# Mutations in a minibinder against 5-formyltetrahydrofolate cyclo-ligase

The target was 5-formyltetrahydrofolate cyclo-ligase from Alkalicoccobacillus.

Target sequence: MKEAKRLIRANVLDKLINISKEEHHRLSMQIAAVLFEQPYWKDAQTIALTVSRFPEVDTTLLINKAWEEGKTVVLPRITKETRAMHFYEVHDSSQLEESVFSLMEPIPSTTIQRAAEEIHTMIVPGMAFTREGSRLGLGGGYYDRYLPHFSGETVALLFSCQLVAEIPMEDHDRAVDHIVSPGGIIR

Starting binder sequence: MTQEEKRKLFRELLEEAFGPEDAALFEGFNPNDNWDLDNAADYIIGAIDLEYDEEAFEKVKAILKKVLQ

This is the structural model for those sequences.
């Protein structure tokens, strides 16, 4: 299982990092355009997002659009020692700081923590997904530990190379509710 | 440096730093400067079960910088 997941990650990652920066931006814009038409975007008052790093789908467009529409954006802060992840309300980039692992994270003293019950829609990161909503994460397990406690809508954003036929699953893994690609809705 | 030379150097430096078992996980991996360096380092330490180790994170970043310069 551990080795099979690593092989899937390596294969998908090789394809992802060979997408040009120009094409990556274009495809991210296409994903955003599809996402913005969906009810789980339009109707959400509080949206959980991430601050993306290449080759992840570019979330800058999503954060900016959410702010423009008057939505509450919550972004994660992690504590690697306890494997805890919490979401904090962020209204502009001055409320973010760089972690020791160079993650852009909410500054606790200037932000408000939001409980899972207060979040309507969550954009869930991952390395690979199946059409059935199975997710292969990036390795830290933060979303795997968080998602069982989350009752809102879960949405994956992916490039086509991240859609795979099968992923080895653990009993506790939660499938994502929706999957959006540059070509449209997959799930 | 050619992509083959980068791949070889990457594997050698990982082996020196983390041992042959962990380095073998990246045997077919082609280092690429298109990848955000911090994201790449975070991925690599996670794959070898060192996601909590700040020294490992910095060590992998140094390896990637050396390979991709």
């Amino acid at each position: 299982m551990k080795e099979a997941k690593r092989l899937i990650r390596a294969n998908v990652l090789d394809k992802l990092i060979n997408i040009s920066k120009e094409e990556h931006h274009r495809l991210s814009m296409q994903i955003a355009a599809v996402l913005f038409e969906q009810p789980y975007w339009k109707d959400a008052q509080t949206i959980a997002l991430t601050v993306s790093r290449f080759p992840e789908v570019d979330t800058t467009l999503l954060i900016n659009k959410a702010w423009e529409e008057g939505k509450t954006v919550v972004l994660p802060r992690i504590t690697k020692e306890t494997r805890a992840m919490h979401f904090y309300e962020v209204h502009d980039s001055s409320q973010l700081e760089e972690s020791v692992f160079s993650l852009m994270e909410p500054i606790p003293s200037t932000t408000i923590q939001r409980a899972a019950e207060e979040i309507h829609t969550m954009i869930v990161p991952g390395m690979a997904f199946t059409r059935e909503g199975s997710r292969l994460g990036l390795g830290g397990g933060y979303y795997d530990r968080y998602l069982p406690h989350f009752s809102g809508e879960t949405v994956a954003l992916l490039f086509s190379c991240q859609l795979v036929a099968e992923i080895p699953m653990e009993d506790h893994d939660r499938a994502v509710d929706h999957i959006v690609s540059p070509g449209g809705i997959i799930r | 440096m050619t992509q083959e030379e980068k791949r070889k150097l990457f594997r050698e430096l990982l082996e020196e730093a983390f041992g042959p078992e962990d380095a073998a996980l990246f045997e077919g991996f082609n280092p690429n400067d298109n990848w955000d360096l911090d994201n790449a380092a975070d991925y690599i330490i996670g794959a070898i079960d060192l996601e909590y180790d700040e020294e490992a994170f910095e060590k992998v970043k140094a390896i990637l910088k050396k390979v991709l310069q």

All structures and binding outcomes described here were computed, and none was measured.

1. The first mutation was N39W, in binder helix 3, where the asparagine lay against target R53 and hydrogen-bonded to the backbone of R53 and F54. The variant ranked worse than the starting sequence. It could not be placed reliably on the target; a bulky indole probably cannot reproduce those short polar contacts.

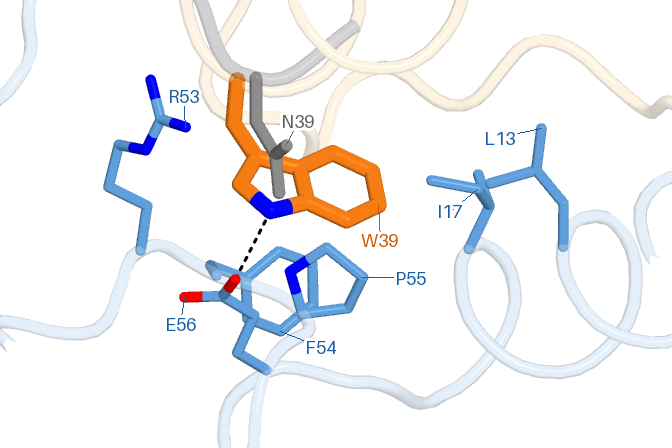
N39W near target R53, F54 and P55, with the old side chain gray, the new one orange and target residues blue. Throughout, dashed lines are the polar contacts of just the one model drawn; the description keeps to bonds found in a majority of the models.

2. D36I, N39Y and D49F changed a contact with target F54, the same backbone hydrogen bonds and a salt bridge to target K2, respectively. The modelled interaction got much weaker, with no dependable pose. A second aromatic at position 39 may have fitted poorly, though any of the three could be responsible.

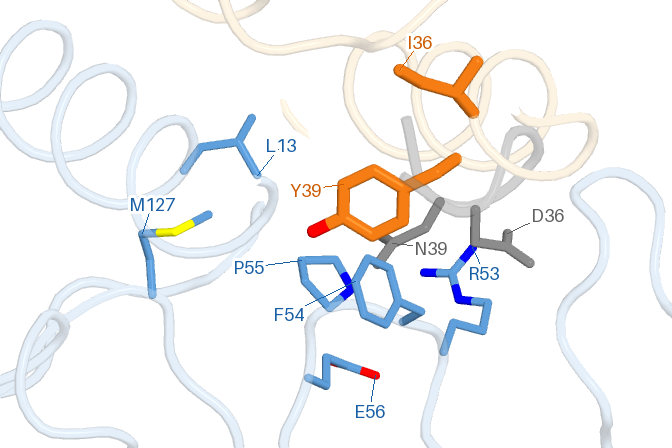
N39Y and D36I beside target R53, F54, P55 and E56.

3. F29Q replaced a binder loop phenylalanine that rested on target I17. The predicted effect was negative. The binding geometry became uncertain, plausibly because a polar amide covers a hydrophobic surface poorly.

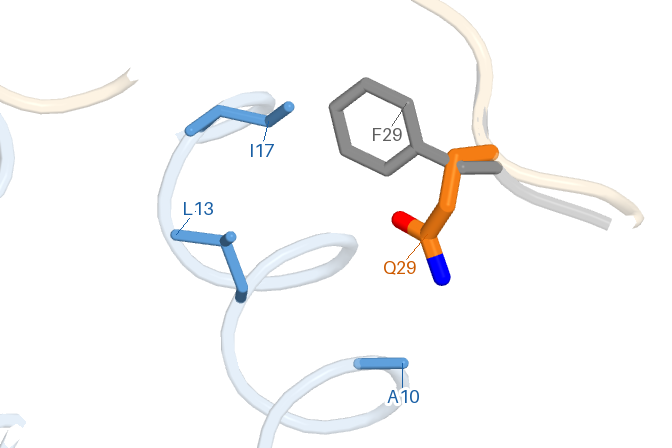
F29Q laid onto the parent's pose, with target A10, L13 and I17.

4. N32Q lengthened a loop residue that touched target I17 and hydrogen-bonded to target N18. This variant scored below the parent sequence and had no convincing pose. Since the amide was retained, its reach may matter here.

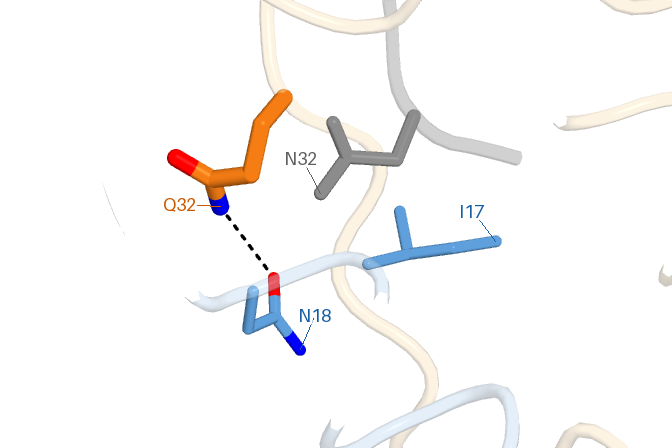
N32Q next to target I17 and N18.

5. I48M and E51Q came together. In helix 3, I48 grazed target R6, while loop residue E51 made a salt bridge to target R83 and a backbone hydrogen bond to target K80. The variant was predicted to bind more tightly and became the parent sequence. M48 remained peripheral, but Q51 now lay along target L138, G139 and G140, hydrogen-bonding to the G140 backbone. Binder A47 met target R9 and A10, and binder D49 traded target K2 for R6. This rearrangement may explain the gain, which cannot be assigned to either mutation alone.

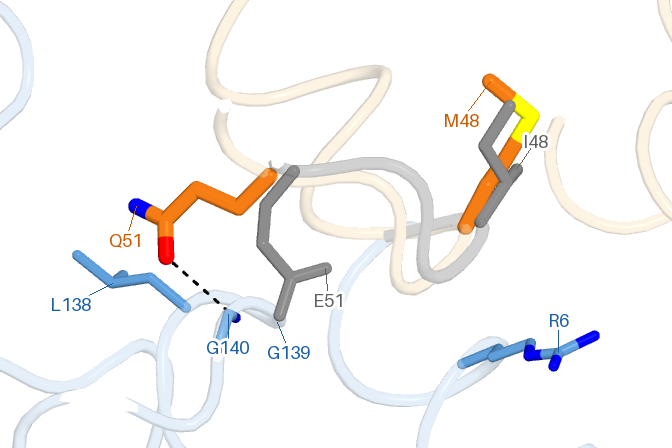
E51Q and I48M, with the old binder laid onto the new pose, near target R6, L138, G139 and G140.

6. N34I altered a loop asparagine that touched target F54 and hydrogen-bonded to the target backbone at I17 and I19, with a further backbone hydrogen bond to target K21. The predicted effect was probably negative. Isoleucine only brushed I17, as might be expected of a side chain unable to form hydrogen bonds.

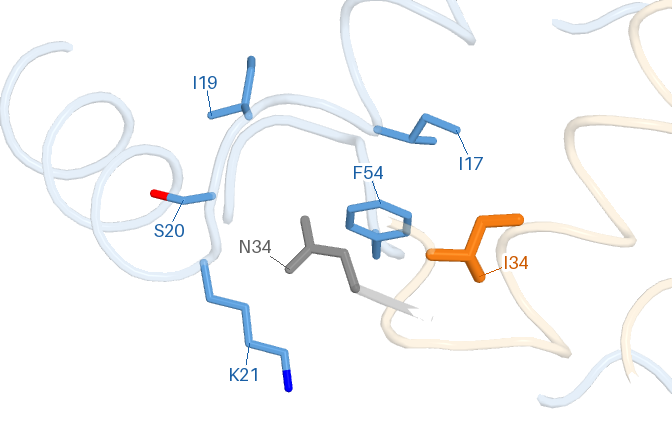
N34I among target I17, I19, K21 and F54.

7. L25Y and D49Y introduced two tyrosines. L25, in helix 2, had leaned on target R6 and L7, and loop residue D49 had formed salt bridges with target R6 and R9. The pair ranked far worse, and no trustworthy complex emerged. Crowding and lost charge pairing are both plausible causes.

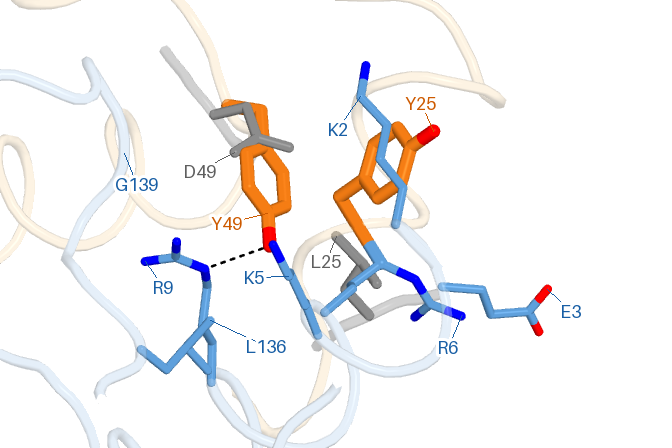
D49Y and L25Y around target K2, E3, R6 and R9.

8. Q51R replaced the glutamine lying along the target's L138–G140 loop. The modelled interaction got much stronger, and the mutation was carried forward. Arginine still touched L138 and G139 but lost the G140 hydrogen bond. Binder D38 and N39 gained hydrogen bonds to target R53, while binder D42 lost its packing against it and binder D49 lost its salt bridge to target R6. Helix 3 may have seated better, but these mixed changes do not readily explain so large a gain.

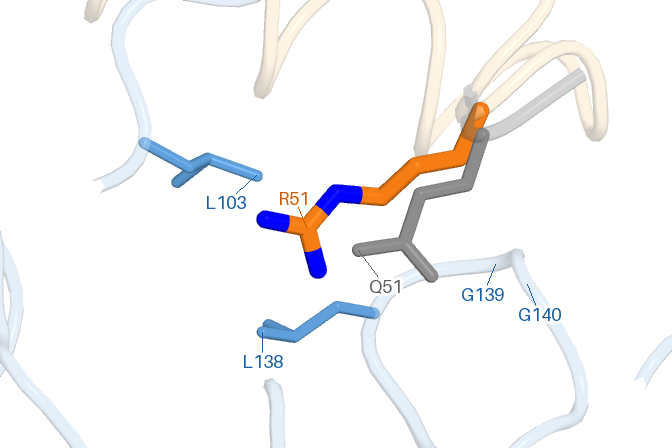
Q51R with target L103, L138, G139 and G140.

9. G46Y filled a helix 3 position that only skimmed target R9, L138 and G139, and E54F changed a helix 4 residue lying on target V100 and F101. The variant scored far below the parent sequence. Y46 packed against those three neighbours plus target M127 and G137, hydrogen-bonding to the G137 backbone, and binder F54 kept the glutamate's partners. However, binder D38, R51 and Y52 each lost a contact, suggesting that the added bulk disturbed the surrounding fit.

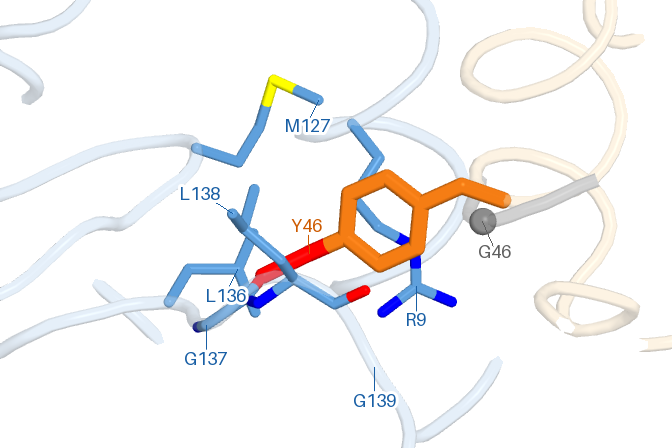
G46Y among target R9, M127, G137, L138 and G139.

10. D42Y replaced a helix 3 aspartate that formed a salt bridge with target R53. The ranking was essentially unchanged, so the parent sequence stayed. Tyrosine reached target F101 and L103, and binder N30 gained hydrogen bonds to target D14 and N18, perhaps offsetting the lost ion pair.

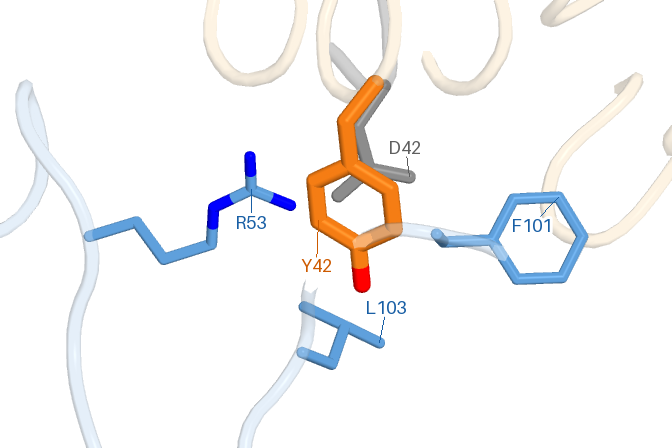
D42Y with target R53, F101 and L103.

11. D22K, D49G and Y52D were combined. D22, in helix 2, had paired with target R6, and D49 with target R9. Loop residue Y52 had nestled among target I78, F101, L103, G140 and Y142, with a backbone hydrogen bond to target K80. The variant was predicted to bind much more weakly. Its placement was unresolved; losing both salt bridges and a well-packed ring was probably too costly.

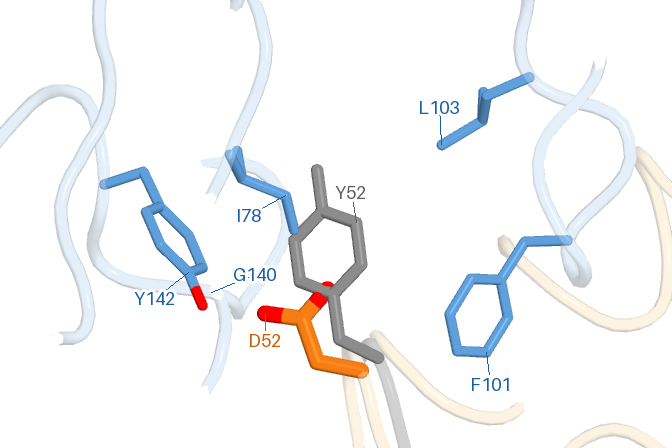
Y52D laid onto the parent's pose, with target I78, F101, L103 and Y142.

12. The next variant carried F29M, N30K and A62E. F29 by now contacted target A10, L13 and D14, N30 grazed target D14 and N18, and A62 in helix 4 had no consistent partner. It ranked better and became the parent sequence. M29 kept L13 and D14, neither K30 nor E62 engaged the target steadily, and binder D42 regained its packing on target R53. The contacts offer no clear explanation, and no mutation was isolated.

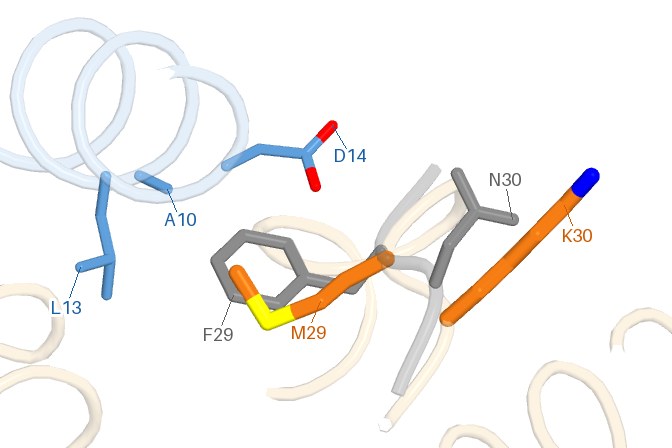
F29M and N30K near target A10, L13 and D14.

13. E21H, M29F and A47D changed a helix 2 glutamate near the like-charged target E3, the methionine on target L13 and D14, and a helix 3 alanine against target R9 and A10. The predicted effect was strongly negative, and the pose was unreliable. F29 had been accommodated earlier, so forcing aspartate into alanine's small space is a reasonable but unproven suspect.

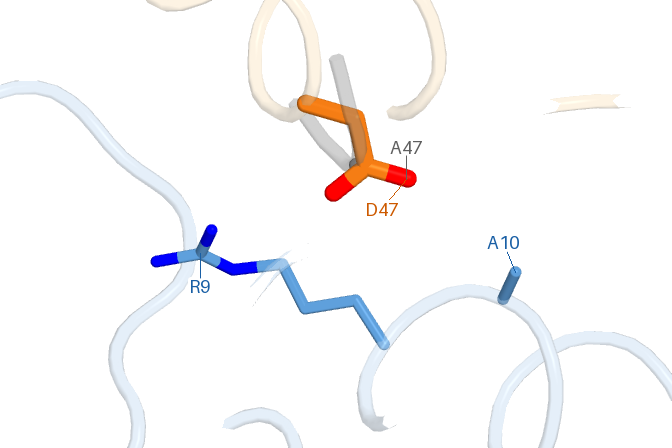
A47D beside target R9 and A10.

14. R51Q reverted the arginine, which touched target L138 and G139 and sat near the positive charge of target R53. The modelled interaction got weaker. Glutamine recovered its hydrogen bond to target G140, and binder D49 its salt bridge to target R6, while binder Y43 lost contact with L138. Arginine thus outranked glutamine in two backgrounds, for reasons the contacts leave unclear.

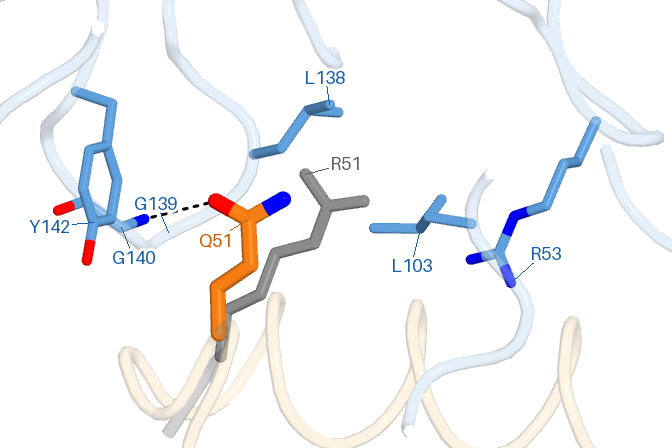
R51Q with target R53, L138, G139 and G140.

15. D22Y, L25V and R51I altered the salt bridge to target R6, the packing on target R6 and L7, and the contact with target L138 and G139. This combination ranked far worse than the parent sequence. No binding mode could be assigned with confidence, possibly because two separate patches were disrupted at once.

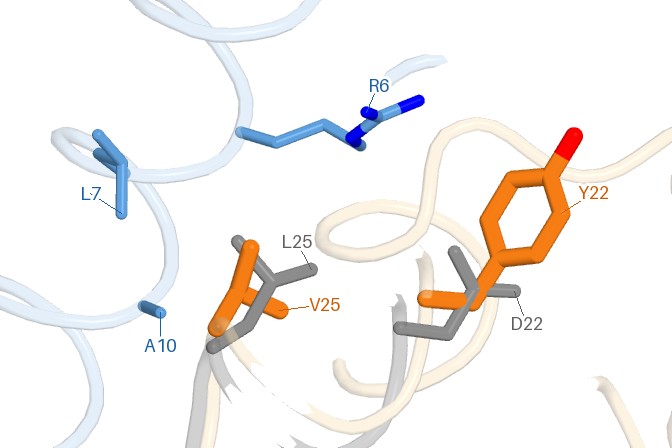
L25V and D22Y near target R6, L7 and A10.

16. A47L, Y52D and F57I changed the alanine against target R9 and A10, the tyrosine among target I78, F101 and L103, and a helix 4 ring on F101. The variant scored far below the parent sequence, without a well-defined pose. Removing two aromatics around F101 probably hurt, and leucine may have crowded position 47.

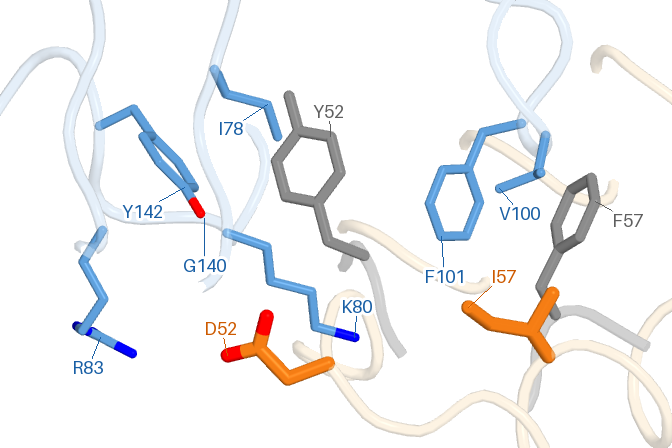
Y52D and F57I laid onto the parent's pose, with target I78, K80, F101 and Y142.

17. W35Y, Y52F and D53I all fell in binder loops. W35 had covered target I17, Y52 had occupied its largely hydrophobic site, and D53 had made glancing contact with target F101. Predicted binding was much weaker, and the complex could not be modelled reliably. The smaller ring, the missing hydroxyl or an altered loop shape could each have contributed.

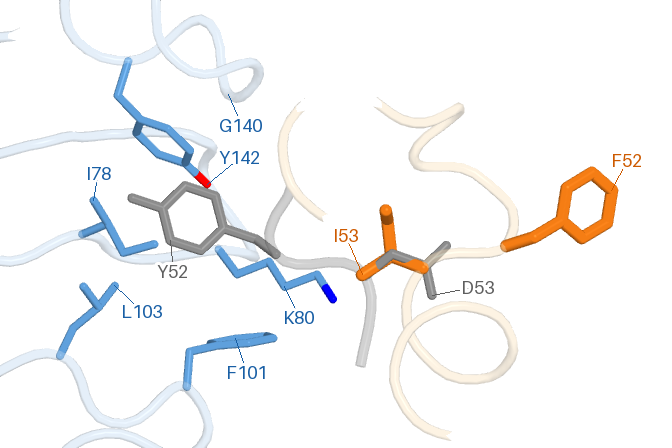
Y52F and D53I laid onto the parent's pose, with target I78, F101, L103 and Y142.

The best design overall was variant 12, which carried F29M, N30K, I48M, E51R and A62E relative to the start. It ranked far better than the starting sequence, and its interface was predicted with confidence.

Final binder sequence: MTQEEKRKLFRELLEEAFGPEDAALFEGMKPNDNWDLDNAADYIIGAMDLRYDEEAFEKVKEILKKVLQ

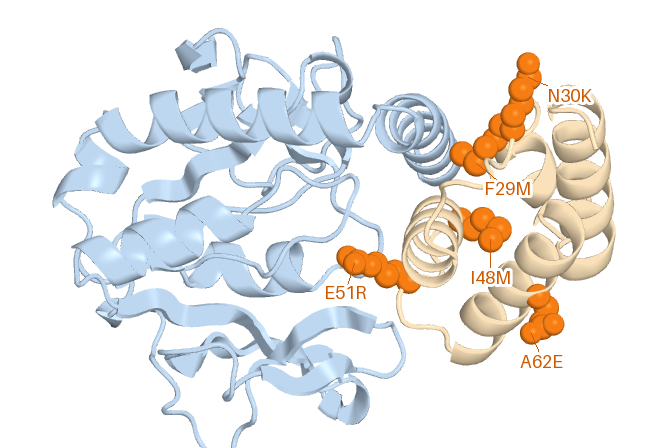
The whole final complex, with the target pale blue, the binder pale orange and side chains that differ from the start as orange spheres.

Against this target, the predictions favor arginine at binder position 51, beside target L138 and G139. Single mutations also support asparagine at 39, where it hydrogen-bonds to the target backbone, at 32 and probably at 34. Position 29, near target L13, appears to need a hydrophobic side chain, whereas 42 accepts either aspartate or tyrosine.

Other preferences rest on modelled contacts and combined mutations, so they are less certain. They include acids at binder 22 and 49 facing target R6 and R9, and hydrophobic cover from binder L25, F26, W35 and Y43 along target L7, A10, L13 and I17. The aromatic binder residues Y52 and F57 hold the patch around target F101. The predictions favor keeping binder 46 and 47 small, and avoiding large rings at 39, glutamine at 29, aspartate at 52 and the loss of those two acids.